The target, from a Paenibacillus TrkA-N domain-containing protein, had this sequence: MSVEDDDVIIVSAGSKPGRLFIKTLRMKGLPFAIIVSSEHERKEMQRLYAEPVIQVDFSEQAPEPPDFHVGNVFLFEESLPVCCKYIQVCRSWTCKPIYVITERSKPRLIYRGLGATHVIYSRGSDCSFLL

The starting design, an 86-residue minibinder, had this one: MSEEEEEEEEEEEEEELKEEMKIFFKESSKYFKKNPHGPESFSILLSNLKALIKILAYFMFSFGGSFDKWFVEMLEELIELPFKIQ

The predicted pose of the binder on its target:
């Protein structure tokens, strides 16, 4: 996978696999930002990580894009409605691949229809091969 | 592919989408139960459904009336969800 020098990866980190993926991003020195959906998550992520945290306001139809170039997106699914919204928001920010990592066998048509590029079924395993 | 194989594949895709939409409504209901009074919960459901409508309309044009009836029934259940939780 090729990443442009100024691209910033977006990752969701509310789950253990997402947090494991963040450790890999930091080990590889890849710039990233964390996407969250609540004030509680924003405060928690800002306490744990120095990287930028983007809070999505679900009442907004067209959230403003971040100040940086959005690169690849890695969404570690926790709930279907939130993941669906993250796909829509991130697709409006970038044309680059959006990966959804999920433990469920079935929402691939919905996720792909909303703009996900890849739907990867995983049972908490290390996803560093995506990098 | 033979015409029979193409028809069987289309029926499998239709059933897969119906099953995925059932999962969508079930998971949306679970989320709403956890957040019953927030306008964000309804906004998420409506926003996701709006985005899915284009995909579903494609299937409705391709597969016809049985999909139409099923979709309307599922949409009616979703619209009633906020009132059932209160």
């Amino acid at each position: 996978m090729s990443v442009e020098d100024d691209d910033v990866i977006i990752v969701s980190a509310g789950s253990k696999p997402g947090r494991l993926f963040i450790k890999t991003l930091r080990m590889k020195g890849l710039p990233f930002a964390i996407i969250v959906s609540s004030e509680h998550e924003r405060k928690e992520m800002q306490r744990l990580y120095a990287e930028p945290v983007i809070q999505v306001d679900f009442s907004e139809q067209a959230p403003e894009p971040p100040d940086f170039h959005v690169g690849n997106v890695f969404l570690f699914e926790e709930s279907l409605p939130v993941c669906c919204k993250y796909i829509q928001v991130c697709r409006s920010w970038t044309c680059k691949p959006i990966y959804v990592i999920t433990e469920r066998s079935k929402p691939r048509l919905i996720y792909r229809g909303l703009g996900a590029t890849h739907v990867i079924y995983s049972r908490g395993s290390d996803c560093s091969f995506l990098l | 592919m033979s015409e029979e194989e193409e028809e069987e594949e289309e029926e499998e895709e239709e059933e897969e989408l119906k099953e995925e939409m059932k999962i969508f409504f079930k998971e949306s209901s679970k989320y709403f139960k956890k957040n019953p009074h927030g306008p964000e919960s309804f906004s998420i459901l409506l926003s996701n459904l709006k985005a899915l409508i284009k995909i579903l309309a494609y299937f409705m044009f391709s597969f016809g009336g049985s999909f139409d009836k099923w979709f309307v029934e599922m949409l009616e259940e979703l619209i009633e969800l906020p009132f059932k939780i209160q």

Let's begin with the site. The binder's first helix ran from target R108, L109 and I110, past R104, to L80, P81 and V82. Its second helix met target F58 and P81, the polar pair K85 and Q88, and a patch formed by I110, G113 and L114. None of these binders was made or tested, so every structure and outcome here was computed.

## Round 1: E40A and I55V

We start on the binder's second helix, where E40 grazed target F58 and I55 rested on target G113. Together, E40A and I55V produced tighter predicted binding than the start, and this design became the incumbent, the one to beat and to build on.

A40 still only grazed F58, while V55 touched both G113 and L114. The smaller valine may have fitted that patch better, but the two edits were never separated.

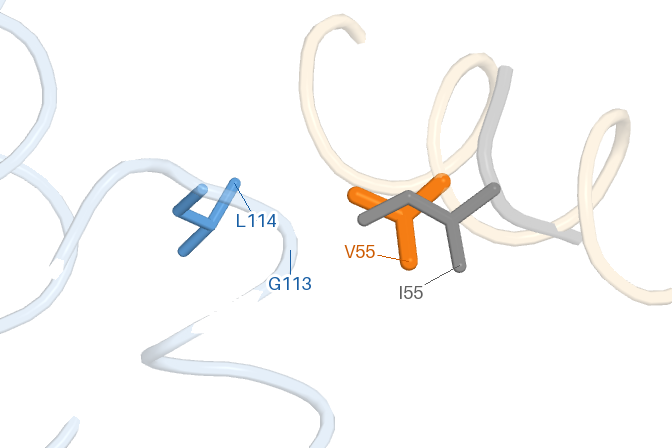
Binder edit I55V beside target G113 and L114, with the old side chain gray, the new one orange and target residues blue. These views use one predicted model apiece and draw its polar contacts as dashes; some don't hold up in repeat predictions, and the text doesn't count them.

## Round 2: E16Q and A51M

On the first helix, binder E16 formed a salt bridge with target R108 and leaned on L109. On the second, A51 sat against target Q88. With E16Q and A51M, the modelled interface was far worse than the incumbent's, and both were dropped.

Q16 kept L109 but lost the salt bridge, and M51 reached target C84 and L114. The binder shifted, its I44 and N48 losing contacts with target P81. Lost charge, added bulk or both could explain the result.

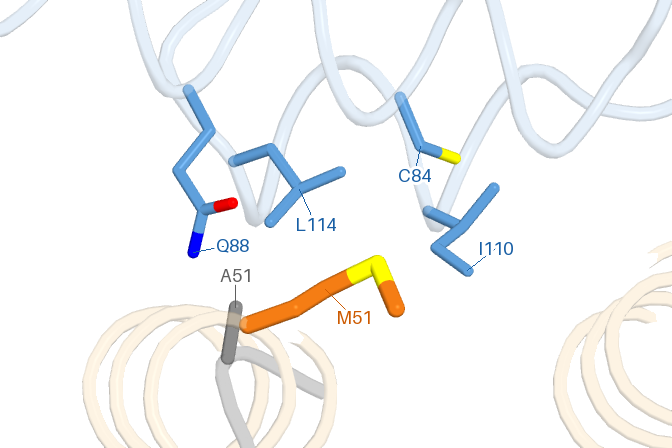
Binder edit A51M among target C84, Q88, I110 and L114.

## Round 3: E16D and N48E

Here E16D shortened the acid paired with target R108, and N48E put a charge on a second-helix residue that hydrogen-bonded to target Q88 and the P81 backbone. The variant showed a large loss in predicted affinity and was discarded.

It could not be placed reliably on the target, so we have no new contacts to inspect. Perhaps aspartate fell short of R108, or glutamate failed to replace asparagine as a hydrogen-bond donor.

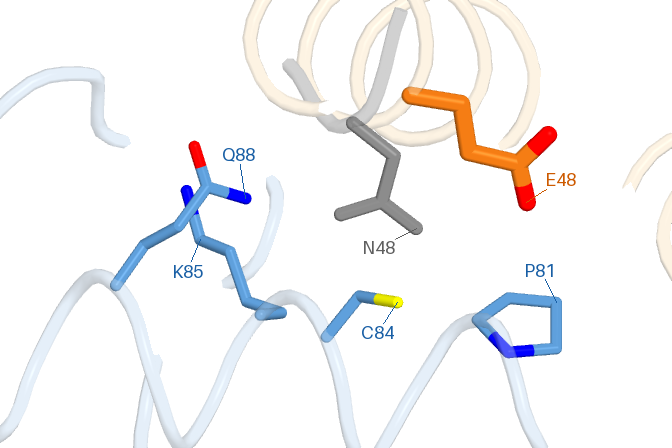
Binder edit N48E with target P81, C84, K85 and Q88.

## Round 4: F24W and N48K

F24W enlarged a first-helix ring lying on target L80, while N48K replaced that same bonding asparagine with a long, positive side chain. What happened to predicted binding? It fell sharply, and the incumbent stayed.

Again no dependable arrangement emerged. Tryptophan may have crowded L80, or lysine may have been repelled by nearby target K85.

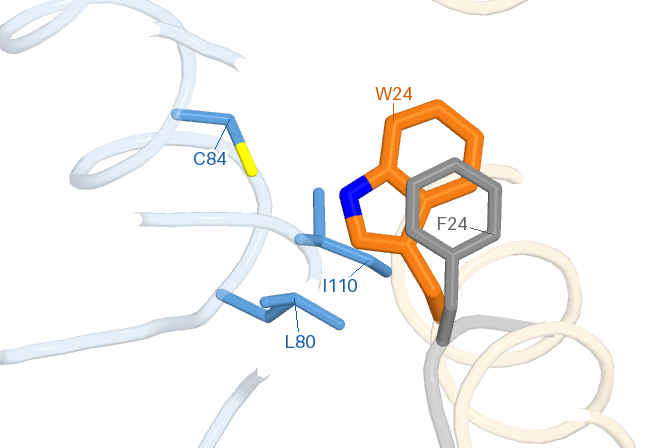
Binder edit F24W with target L80, C84 and I110.

## Round 5: I23E and S28T

Along the first helix, binder I23 lay against target K106, and S28 brushed target P81. The pair I23E and S28T was predicted to be an improvement, and both were carried forward.

E23 formed a salt bridge with target R104 and touched P107, while T28 skimmed L80 and P81. Binder S43 also picked up target S59. An acid plausibly suited this basic loop, though we cannot credit it alone.

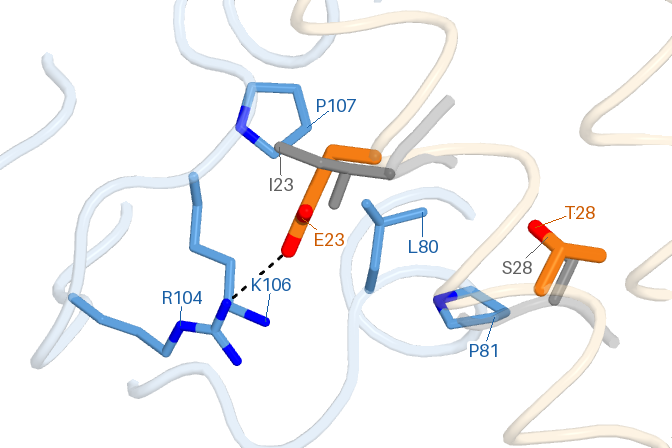
Binder edits I23E and S28T with target L80, P81, R104, K106 and P107.

## Round 6: I44M

Now take a single edit, on the second helix, where I44 nestled against target F58 and P81. Compared with the incumbent, I44M produced tighter modelled binding, and it was kept.

M44 held both partners and added target V82 and K85, while binder N48 regained a hydrogen bond to the K85 backbone. Methionine, longer and unbranched, probably followed this largely nonpolar surface more closely.

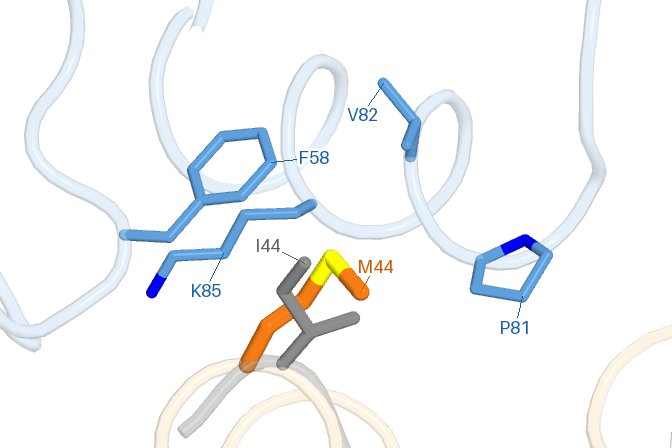
Binder edit I44M among target F58, P81, V82 and K85.

## Round 7: E27A and S47Q

At this point first-helix E27 lay on target L80, and second-helix S47 touched and hydrogen-bonded to target K85. The computed interface with E27A and S47Q was much poorer than the incumbent's, so neither was retained.

The binder moved, bringing A27 to target P81 and Q47 to target Q61, while its E16 and E20 lost their bonds to target R108. The long E27 side chain may have helped seat the first helix, although either edit could have caused the shift.

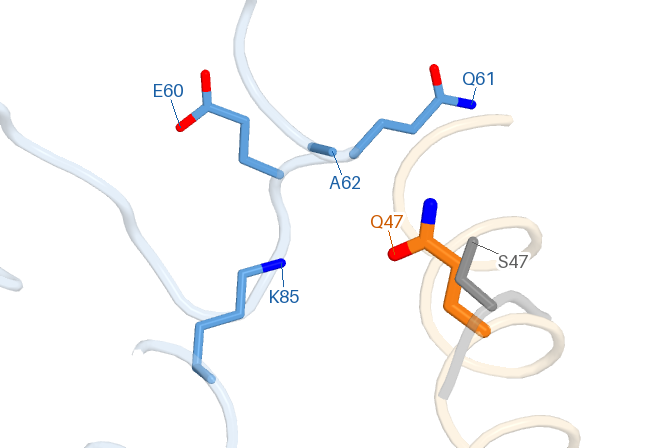
Binder edit S47Q with target E60, Q61, A62 and K85, the old binder laid onto the new pose.

## Round 8: E27R and A40L

E27R reversed the charge of that same neighbor of target L80, and A40L enlarged a residue just brushing target F58 and S59. Predicted affinity took a large loss, and the pair was set aside.

The variant had no convincing placement. Arginine may have been unwelcome near target R104 and K106. Both replacements of E27 had removed an acid from that basic neighborhood, but neither came alone.

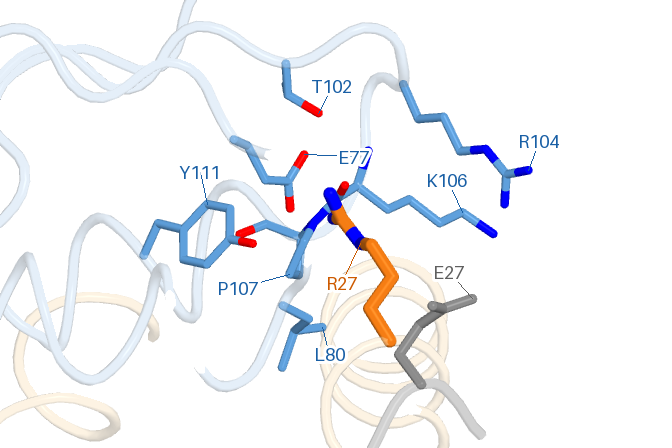
Binder edit E27R, laid onto the earlier design's pose, with target residues including L80, R104 and K106.

## Round 9: E10N

Early in the first helix, binder E10 had no lasting contact with the target. With E10N, predicted binding stayed about where it was, and the incumbent stood. N10 found no partner either, which probably explains the indifference.

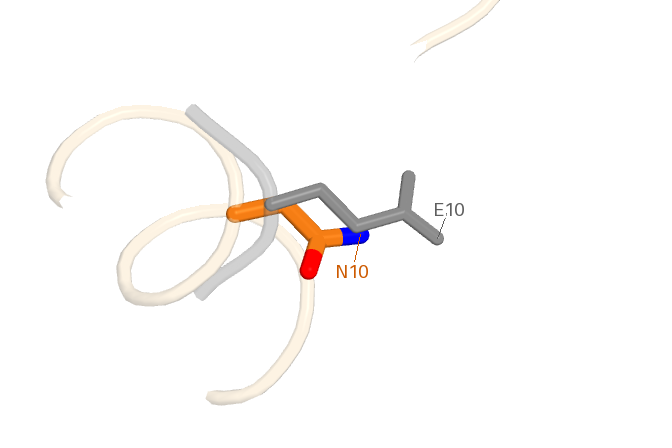
Binder edit E10N, with no target residue close enough to be drawn.

## Round 10: L52M and E76K

Second-helix L52 pressed on target I110, whereas third-helix E76 had no steady partner. L52M with E76K was predicted to be a wash and was not adopted.

M52 still met I110 and K76 stayed clear of the target, though binder N48 lost its bond to the target K85 backbone. One nonpolar side chain apparently stood in for another.

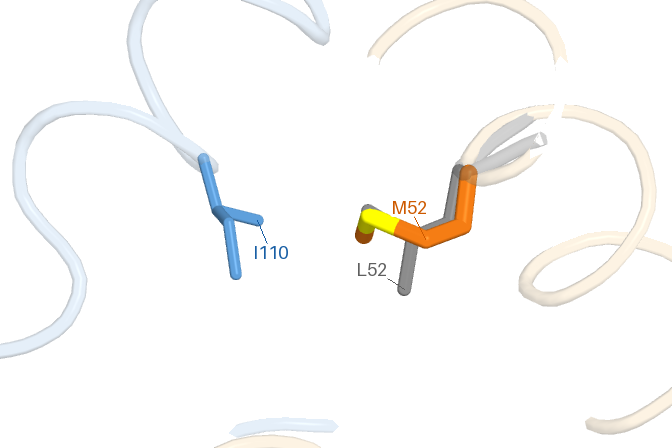
Binder edit L52M beside target I110.

## Round 11: S43A and S47Q

Consider two serines on the second helix. S43 hydrogen-bonded to the backbone of target F58 and S59, and S47 to target K85. S43A and S47Q produced roughly equivalent predicted binding, leaving the incumbent in place.

A43 gave up its bonds, and binder N48 lost its link to the K85 backbone. Q47, however, bonded to both K85 and the F58 backbone and touched target Q61, perhaps compensating. Its tolerance here cast more suspicion on E27A in round 7.

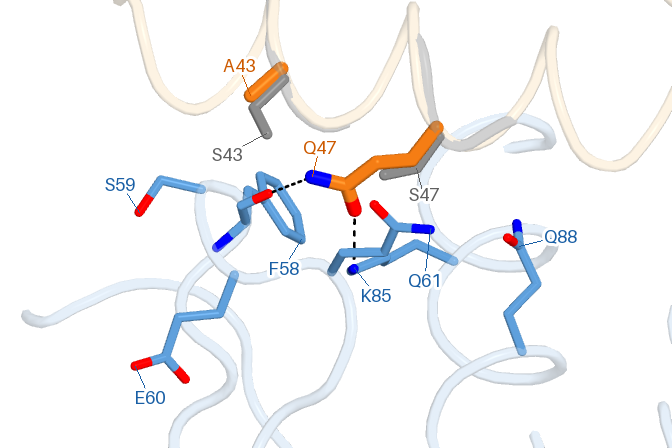
Binder edits S47Q and S43A with target F58, S59, E60, Q61, K85 and Q88.

## Round 12: F59G

Farther along the second helix, binder F59 rested on target L109, and F59G removed its side chain. The modelled interface was far worse than the incumbent's, and the edit was rejected.

No trustworthy complex emerged. Losing the ring probably uncovered L109, and flexible glycine may also have weakened the helix.

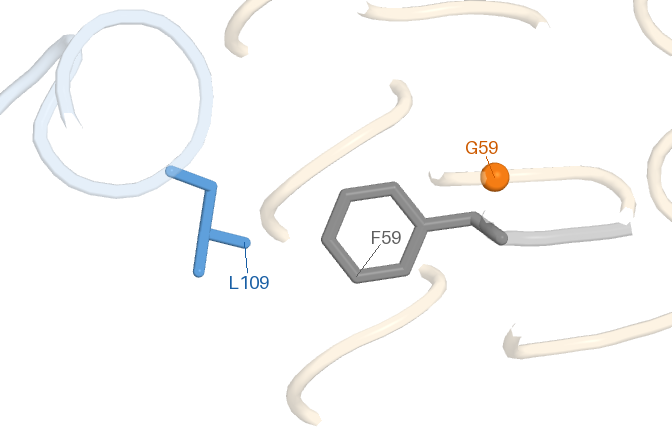
Binder edit F59G beside target L109.

## Round 13: E16K and M21I

Back on the first helix, E16K reversed the charge paired with target R108, and M21I changed a residue that only grazed target I110. The result was a steep loss of predicted affinity, and neither was kept.

K16 had no salt bridge and scarcely reached L109, while I21 still grazed I110. Charge reversal seemed the likelier culprit. All three replacements of E16 had fared badly, even aspartate, suggesting that reach mattered as well as charge, though each had a companion edit.

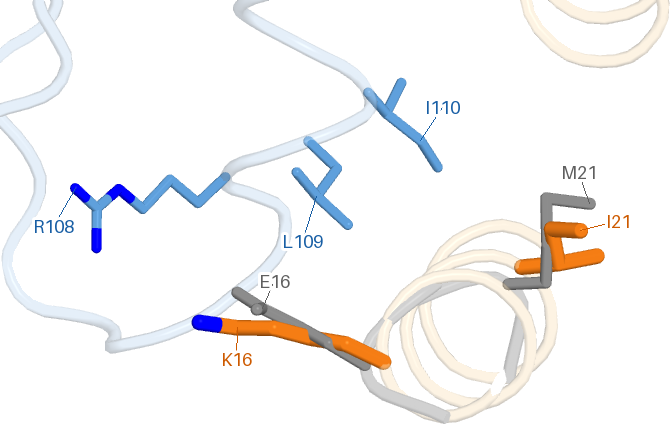
Binder edits E16K and M21I with target R108, L109 and I110.

## Round 14: T28F

Binder T28, on the first helix, lightly touched target L80 and P81. What did T28F do to computed binding? It drove it far down, so threonine remained.

F28 merely brushed P81. Some contacts appeared elsewhere, including binder M21 with target I110, but binder Y31 and M44 both lost target V82, and S43 no longer rested on S59. The bulky ring may have unsettled its neighbors while adding little itself.

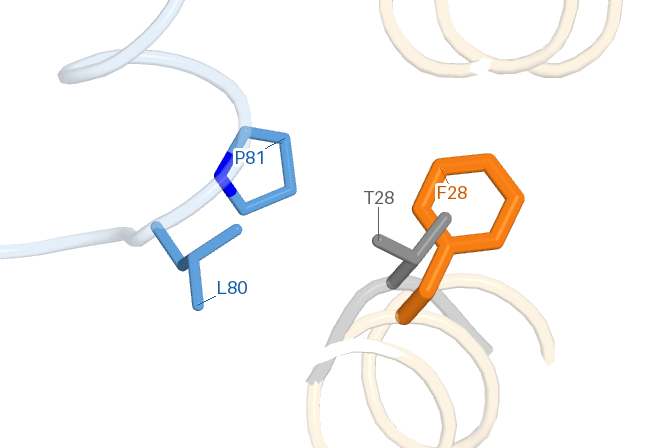
Binder edit T28F beside target L80 and P81.

## Round 15: E20G and L52M

First-helix E20 lay along target P107 through I110 and hydrogen-bonded to the backbone of R108, L109 and I110. Binder L52 also touched I110. E20G with L52M was predicted to make little difference, and the incumbent held.

G20 lost those bonds, and binder N48 lost one to target K85. Meanwhile M52 added target L114, and binder M21, E23 and F24 gained target I110, K106 and C84, respectively. That packing may have compensated, but the contacts do not fully explain so mild a result.

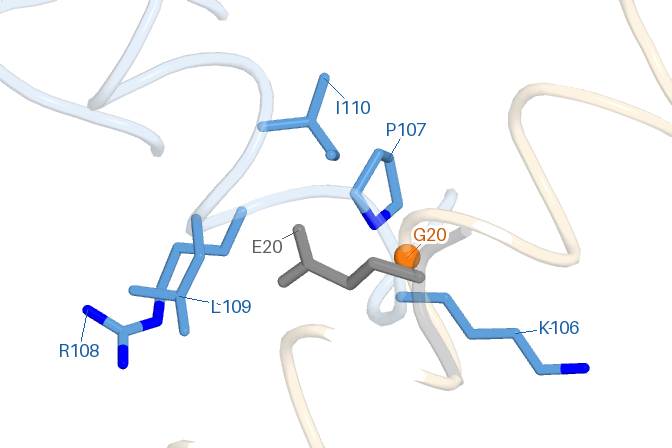
Binder edit E20G with target K106, P107, R108, L109 and I110.

## Round 16: E10N and G38D

E10N returned alongside G38D, in a binder loop. Neither original residue steadily touched the target. The pair produced about the same modelled binding as the incumbent and was not taken up. Both new residues likewise stayed out of contact, presumably the reason so little changed.

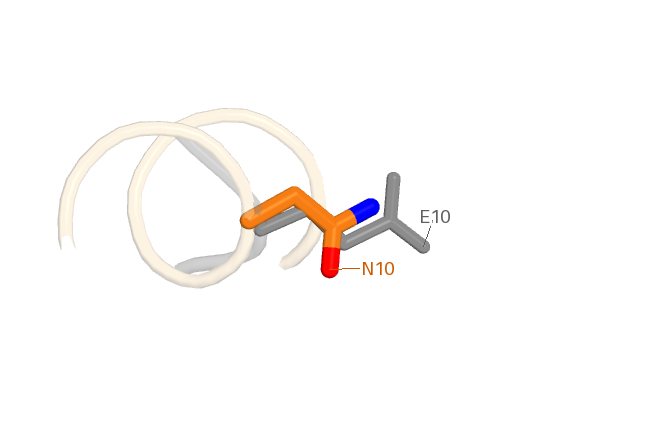
Binder edit E10N, with no target residue near enough to show.

## What the predictions favored

The best design was the one from round 6, carrying I23E, S28T, E40A, I44M and I55V. Its interface was confidently modelled, and it was predicted to bind far better than the start.

Here is its sequence: MSEEEEEEEEEEEEEELKEEMKEFFKETSKYFKKNPHGPASFSMLLSNLKALIKVLAYFMFSFGGSFDKWFVEMLEELIELPFKIQ

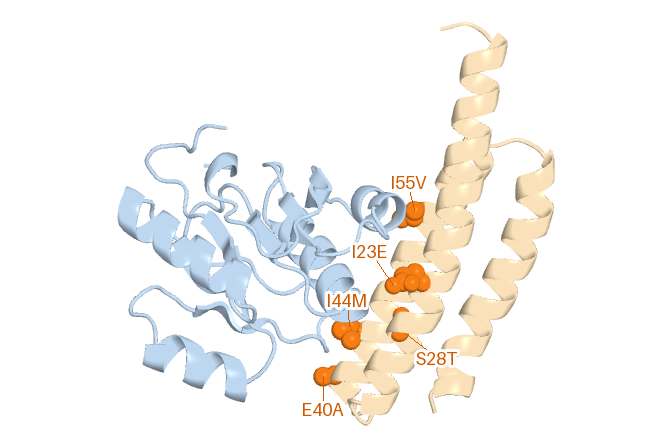
The whole final complex, with the target pale blue, the binder pale orange and side chains that differ from the start as orange spheres.

So what did this target want? On the binder's first helix, the predictions favored glutamates facing the basic patch: E16 with target R108, E23 with R104, and E27 nearby on L80. Binder L17, F24 and Y31 supplied nonpolar cover for target L109, L80 and the P81 and V82 pair.

On the second helix, they favored a flexible methionine at 44 and the phenylalanine at 59, both supported by single edits. Between those, they favored a neutral hydrogen-bonding N48, a small A51 and medium nonpolar residues at 52 and 55, although that evidence came from paired edits. Positions 20, 43 and 47 tolerated change when other contacts appeared, and edits away from the interface gained nothing.

The clearest things to avoid were a bulky ring at binder position 28 and glycine at 59. With less certainty about individual blame, the predictions also argued against replacing E16 or E27, charging position 48, and adding bulk at 24, 40 or 51.